# A nanobody against a sigma-70 region 2 domain

The surface covered by the binder was helical, with aromatic and aliphatic side chains lying among charged and polar ones. It belonged to an RNA polymerase sigma-70 region 2 domain-containing protein from Planococcaceae, and the binder was a 123-residue nanobody.

The target: MTTDERLIIRLSNQEQQSLVDLYDRYSQLLWKISYRAVADDAICEQILRQVFQDVWARPHDFNIGKKLSILLVECCQSKIRLLTMQKSS

The starting nanobody: QVQLQESGGGLVQPGGSLRLSCAASGFNIFIYVMNWVRQAPGEGREWVSSIIDAIDLTYYADSVKGRFTIARDNVKNTLYLLMDSLKSDDTAVYYCARGTGLYTRDPSYFDSWGQGTQVTVSS

Co-folded model of the target and the binder:
């Protein structure tokens, strides 16, 4: 069983340490993805908070037969689209 | 250039309060585990408190729990330590330090340090 597969199980069991381990593993990647799309610190902070909130609130959405890394990137990209739509002029 | 600069230390009586600041530049404190560490004269470095801002978690050493509060202001890119009910045992140089992405209480894993600010609690 891979590290990410164990992490999903631990998240589904609501182990708080699993959220810390997820942060340790993915926060830098998600920040880079967000900042490449939106060079605004406040918006990028909001994106990351929402991604981690979604994983913690609904871990089953991240256990659907895709790699966790892919699901996290997709979630991040969805937040980017959502939060930048309000800035179009 | 990653830089950390502490301020707000000083001389205070037992039971008093201080607020320490750590201004960060060259990186965003939001994305790192940020830490306070203290060193009393002739002693090793003692971890005091940590914050993982992206997931809203804070941690405290047992010796300061209930008396100290770690906080941040992301707009100013500044870390804070609010110290209440100070005791003589709190006398030390206080450092802010950046973690390397892994949460740990072991100061040997922190990759960037400020110069420190002196806190002296004396009657």
């Amino acid at each position: 069983m891979t590290t990410d597969e164990r992490l999903i199980i631990r998240l589904s069991n609501q182990e708080q340490q699993s959220l810390v381990d997820l942060y340790d593993r993915y926060s830098q990647l998600l920040w880079k993805i967000s900042y490449r799309a939106v060079a605004d610190d406040a918006i990028c902070e909001q994106i990351l908070r929402q991604v981690f909130q979604d994983v913690w609130a609904r871990p089953h959405d991240f256990n659907i037969g895709k790699k966790l890394s892919i699901l996290l990137v997709e979630c991040c990209q969805s937040k980017i689209r959502l939060l930048t739509m309000q800035k179009s002029s | 250039q990653v830089q950390l600069q502490e301020s707000g230390g000083g001389l205070v009586q037992p039971g008093g309060s201080l607020r320490l600041s750590c201004a960060a530049s060259g990186f965003n404190i939001f994305i790192y585990v940020m830490n306070w560490v203290r060193q009393a004269p002739g002693e090793g470095r003692e971890w005091v408190s940590s914050i993982i801002d992206a997931i809203d978690l804070t941690y405290y050493a047992d010796s300061v729990k209930g008396r100290f509060t770690i906080a941040r202001d992301n707009v100013k890119n500044t870390l804070y330590l609010l110290m209440d009910s100070l005791k003589s045992d709190d006398t030390a140089v206080y450092y802010c330090a950046r973690g390397t992405g892994l949460y740990t209480r072991d100061p040997s894993y922190f990759d960037s340090w400020g110069q420190g600010t002196q806190v002296t609690v004396s009657s």

No experiment stood behind the structures or binding outcomes; all were predictions. Residues were numbered sequentially along each chain, with no antibody scheme. Each variant was built on, and compared with, the best design so far, called the parent sequence.

## 1. V33P and L102R

With V33P and L102R, the binder was predicted to hold the target more tightly. In CDR1, Pro33 rested against target Tyr23, as valine had. In CDR3, Leu102 had lain against target Asp24, whereas arginine only brushed Gln17, Val20, Asp21 and Asp24. A positive charge may have suited those acidic neighbours, though neither substitution was tested alone.

Binder Tyr32 gained a backbone hydrogen bond to target Tyr23, while binder Asn28 lost its hydrogen bonds to Asp41 and Glu45. Both substitutions were carried forward.

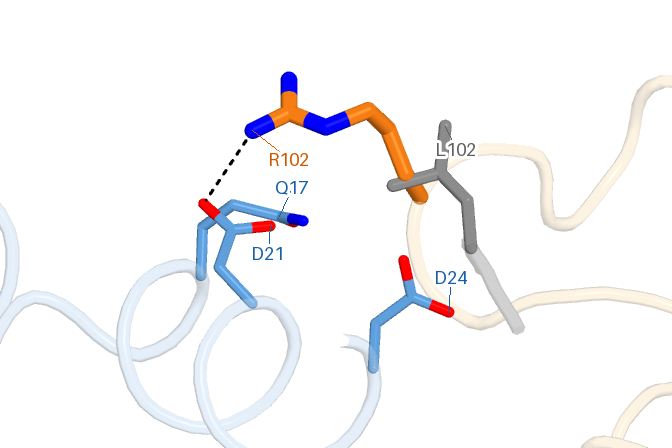
L102R beside target Gln17, Asp21 and Asp24, with the old side chain gray, the new one orange and target residues blue. Throughout, dashed lines are the polar contacts of just the one model drawn; the text goes by what most predictions agree on, which may be fewer bonds.

## 2. Y32W and I55A

Carrying Y32W and I55A, the nanobody was predicted to bind far more weakly, and the parent sequence stayed. Its CDR2 residue Ile55 had nestled among target Leu19, Val20, Tyr23 and Phe52. Alanine probably left that hydrophobic patch underfilled, but no reliable pose emerged, and the tryptophan could also have contributed.

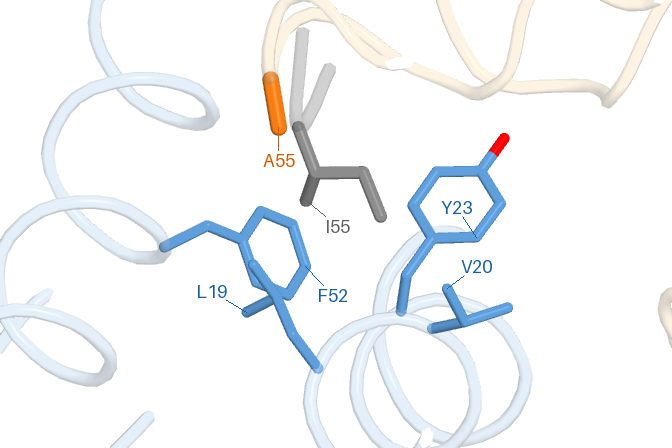
I55A with target Leu19, Val20, Tyr23 and Phe52.

## 3. I31F and P33I

Introduced together, I31F and P33I severely compromised the computed affinity and were dropped. Binder Ile31 had touched target Trp31 while making backbone hydrogen bonds to Tyr23 and Gln28, and binder Pro33 had also met Tyr23. Larger side chains may have displaced this stretch of CDR1, although the variant could not be placed with confidence.

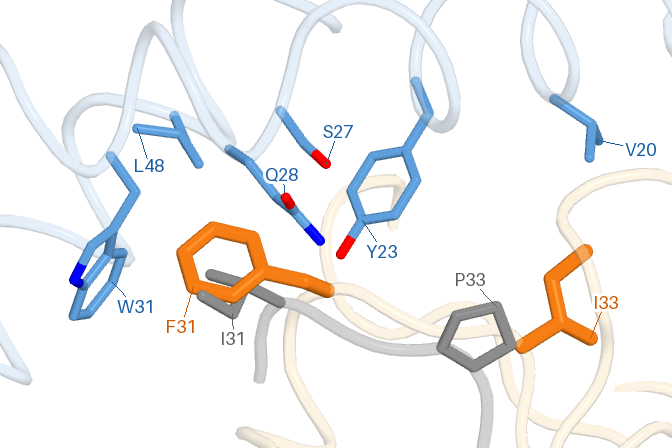
I31F and P33I near target Tyr23, Gln28 and Trp31.

## 4. I55E

Once I55E was introduced, the nanobody became a far weaker predicted binder, with no dependable pose, and the substitution was rejected. Here position 55 changed alone. Glutamate would have put a charge where isoleucine had met the target's hydrophobic patch, and the cost of stripping water from a carboxylate was a likely explanation.

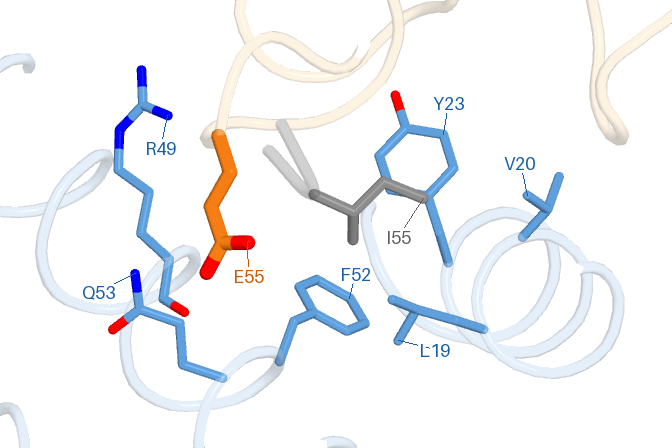
I55E amid target Leu19, Val20, Tyr23 and Phe52.

## 5. I55M and T100G

I55M and T100G rendered the modelled binder much less potent than the parent sequence, which was retained. Methionine was still hydrophobic, but its flexible, unbranched chain may have fitted the patch poorly. Binder Thr100 had only grazed target Asp24, yet glycine could have loosened CDR3. No trustworthy pose was available to suggest which mattered.

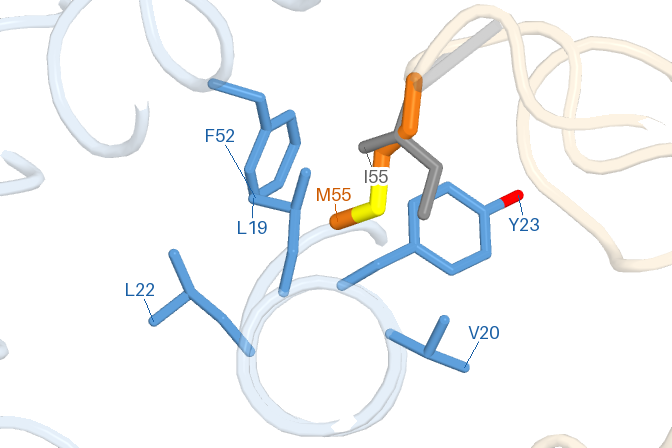
I55M with target Leu19, Val20, Leu22, Tyr23 and Phe52.

## 6. N28S and F30V

As for N28S and F30V, predicted binding was far looser, the pose was uncertain, and neither was kept. Both original CDR1 residues had touched target Trp31, and binder Phe30 had also reached Glu45, Leu48 and Arg49. The shorter replacements probably could not span that surface.

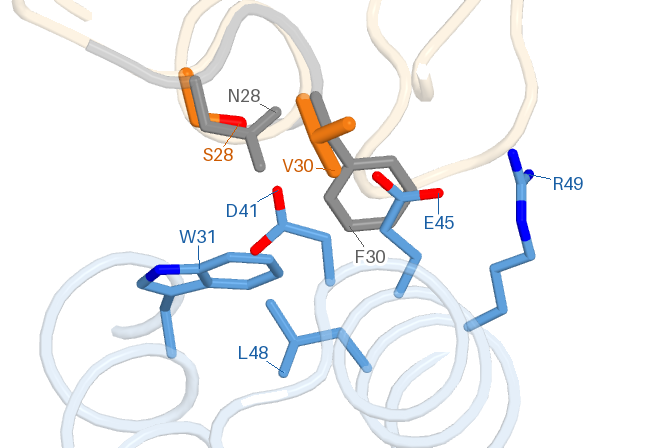
N28S and F30V facing target Trp31, Asp41, Glu45, Leu48 and Arg49.

## 7. T100R and G101F

Carrying T100R and G101F, the nanobody was expected to be a much weaker binder and was set aside. Both CDR3 positions had lightly touched target Asp24, with the glycine also skimming Gln17 and Val20. No convincing complex formed in the model, perhaps because there was too little room for such large side chains.

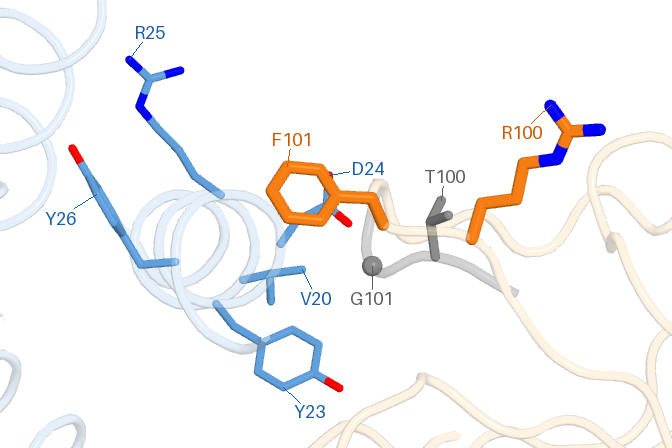
T100R and G101F near target Val20, Tyr23 and Asp24.

## 8. F30G and L57V

Introduced into the binder, F30G and L57V gave a sharply reduced predicted affinity and no settled pose, so both were discarded. Glycine removed the ring that had lain against target Trp31 and Leu48, while valine shortened the side chain beside target Gln16. Losing the ring seemed the larger disturbance, though it was not isolated.

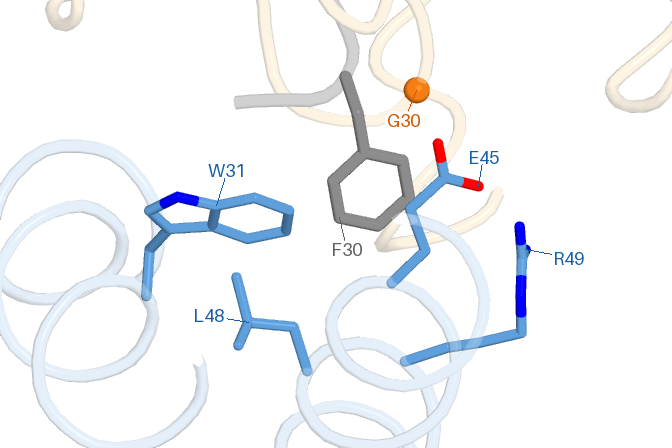
F30G opposite target Trp31, Glu45, Leu48 and Arg49.

## 9. F30Y and Y32R

Once F30Y and Y32R were in place, computed binding became far weaker, and the parent sequence stood. The nanobody shifted on the target. Of the former ring's partners, Tyr30 kept only target Glu45, and binder Arg32 found no steady contact. Binder positions 31 and 32 both lost their backbone hydrogen bonds to target Tyr23. The added hydroxyl, the new charge or both may have unseated CDR1.

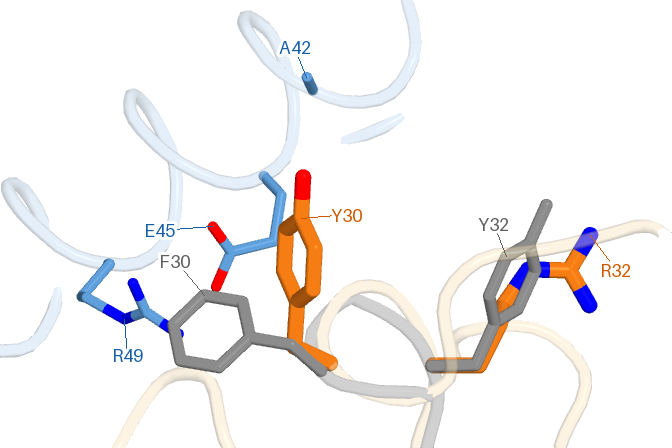
F30Y and Y32R with target Ala42, Glu45 and Arg49.

## 10. I55G

I55G left the binder far less potent in the prediction, without a credible pose, and was not adopted. This lone substitution removed the whole side chain from the patch around target Tyr23 and Phe52. Lost hydrophobic packing, perhaps with a floppier CDR2, was the probable cause.

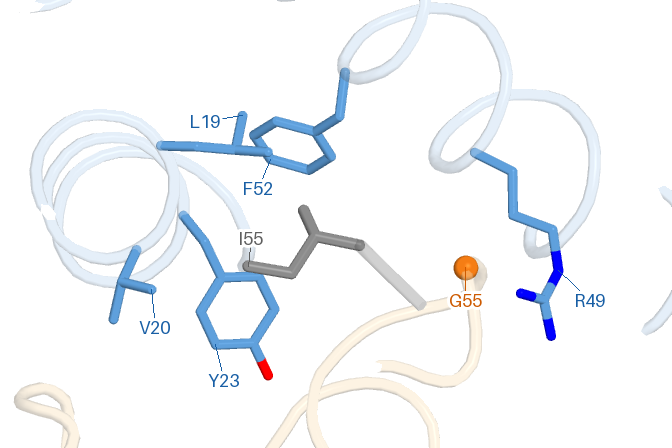
I55G beside target Leu19, Val20, Tyr23 and Phe52.

## 11. I31W and A54L

With I31W and A54L, the nanobody was modelled to bind much more loosely, so the parent sequence remained. Binder Ile31 had sat against target Trp31, and binder Ala54 against Tyr23 and Phe52. The variant's placement was unresolved, but extra bulk plausibly crowded contacts that were already close.

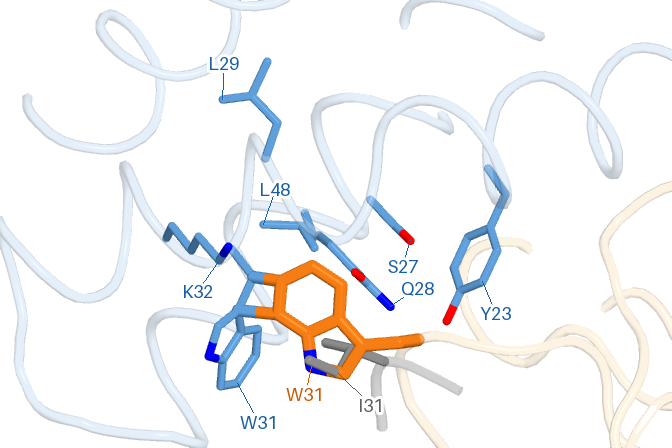
I31W near target Tyr23, Gln28, Trp31 and Leu48.

## 12. Y32N and I55F

Bearing Y32N and I55F, the variant was predicted to be a far weaker binder, lacked a reliable pose and was dropped. A rigid phenyl ring may not have fitted where isoleucine had met the hydrophobic patch. Asparagine might also have disturbed the backbone hydrogen bond between binder position 32 and target Tyr23.

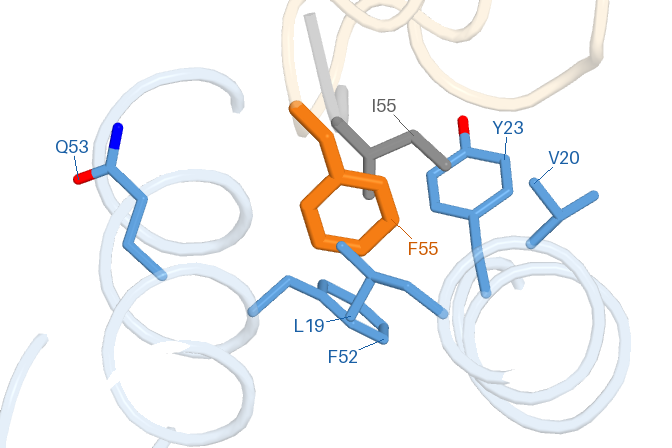
I55F with target Leu19, Val20, Tyr23, Phe52 and Gln53.

## 13. L57I and G101A

Introduced together, L57I and G101A improved the predicted affinity and joined the parent sequence. Binder Ile57 met target Gln16 as leucine had, and binder Ala101 kept only glycine's faint contact with Asp24.

The gains lay elsewhere. Binder Tyr103 now leaned on target Val20 and made a backbone hydrogen bond to Asp24, while binder Asn28 recovered its bond to Glu45. Alanine may have steadied CDR3, but the credit belonged to the pair.

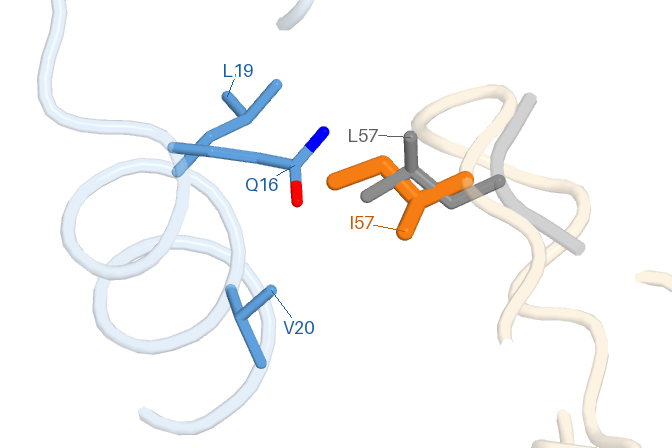
L57I beside target Gln16, Leu19 and Val20.

## 14. Y59A and R102M

Once Y59A and R102M were introduced, the nanobody became a weaker predicted binder, and neither was retained. In CDR2, alanine lost Tyr59's glancing contacts with target Gln16, Gln17 and Val20. Binder Met102 brushed target Asp24 as arginine had, but without the complementary charge. Either loss could have mattered.

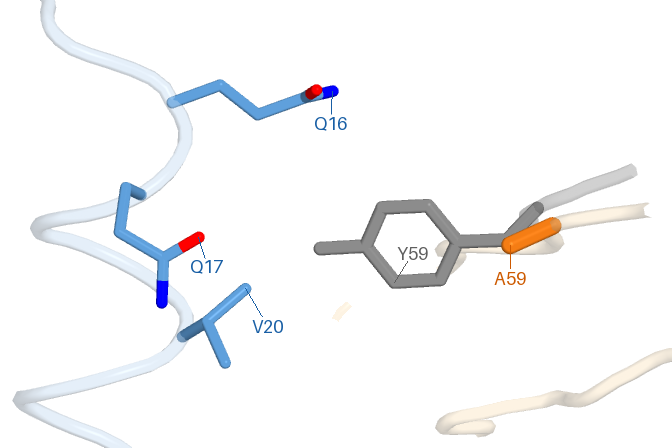
Y59A with target Gln16, Gln17 and Val20.

## 15. P33V and R102L

P33V and R102L, which restored the starting residues, made the binder less potent in the model and were not kept. Binder Val33 only grazed target Tyr23, where proline had sat firmly. Binder Leu102 made fuller contact with target Asp24 than arginine had, although a hydrocarbon probably offered little to a carboxylate.

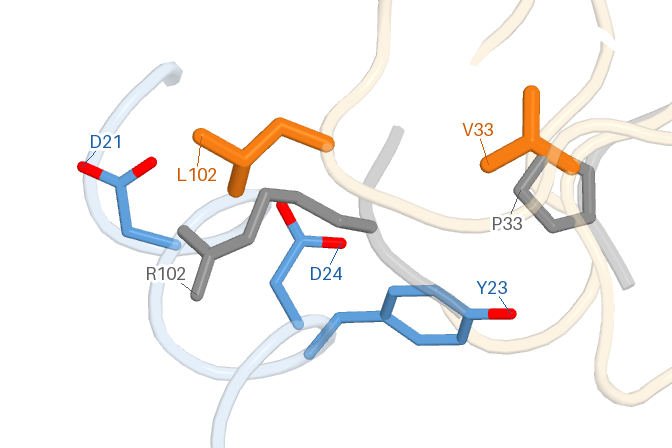
P33V and R102L near target Asp21, Tyr23 and Asp24.

## 16. D53L

As for D53L, predicted binding was tighter, and the substitution was kept. In CDR2, Asp53 had formed a salt bridge and a backbone hydrogen bond with target Arg49, which leucine scarcely touched. Binder Ile52 also lost contact with target Val20.

In exchange, the binder's framework Arg72 gained a salt bridge to target Glu45, and binder Arg102 settled against Asp24. These gains may have outweighed the losses, since the contacts at position 53 did not themselves explain the result.

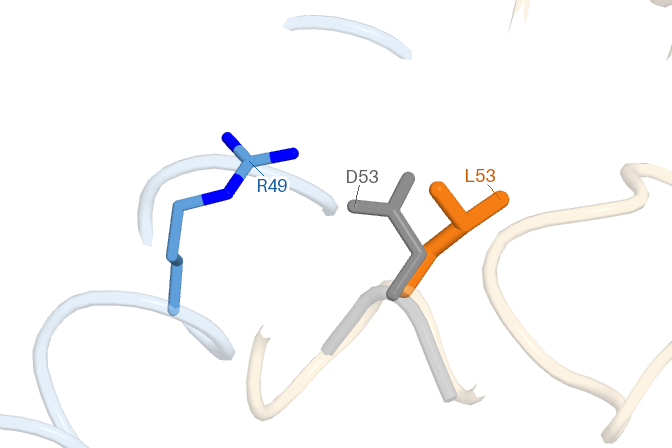
D53L beside target Arg49.

## What the target wanted from a binder

The best design was variant 16, which carried V33P, D53L, L57I, G101A and L102R and was predicted to bind far better than the start.

Its sequence: QVQLQESGGGLVQPGGSLRLSCAASGFNIFIYPMNWVRQAPGEGREWVSSIILAIDITYYADSVKGRFTIARDNVKNTLYLLMDSLKSDDTAVYYCARGTARYTRDPSYFDSWGQGTQVTVSS

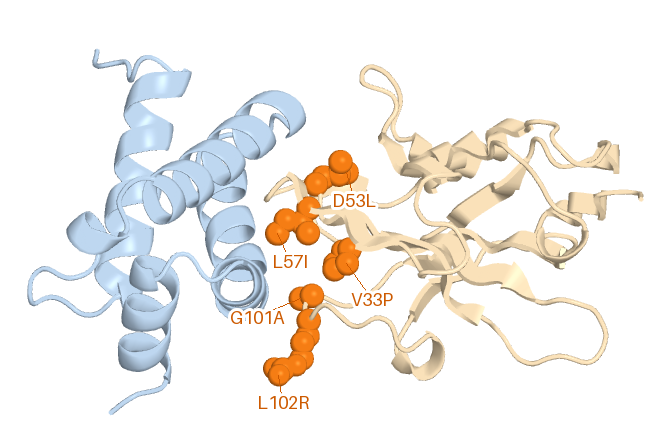
The final complex, with the target pale blue, the binder pale orange and side chains that differ from the start as orange spheres.

The predictions favored a closely fitted hydrophobic centre. The clearest case was binder Ile55, against target Leu19, Val20, Tyr23 and Phe52: glutamate or glycine alone was very costly, and alanine, methionine and phenylalanine fared badly in paired substitutions. The favored binder also kept aromatic Phe30 and branched Ile31 against target Trp31, with Pro33, Ile52 and a small Ala54 against target Tyr23.

Around that centre, the predictions favored leucine over aspartate at binder position 53 and, on evidence from pairs, Ile57, Ala101 and a positive Arg102 facing target Asp24. In the final model, binder Asn28 and Arg72 engaged target Glu45, and binder Tyr103 met Val20 and Asp24. The changes to avoid, as modelled, were replacing binder Ile55 and, less certainly, replacing Phe30 or Tyr32 or adding large side chains at binder positions 31, 54, 100 and 101.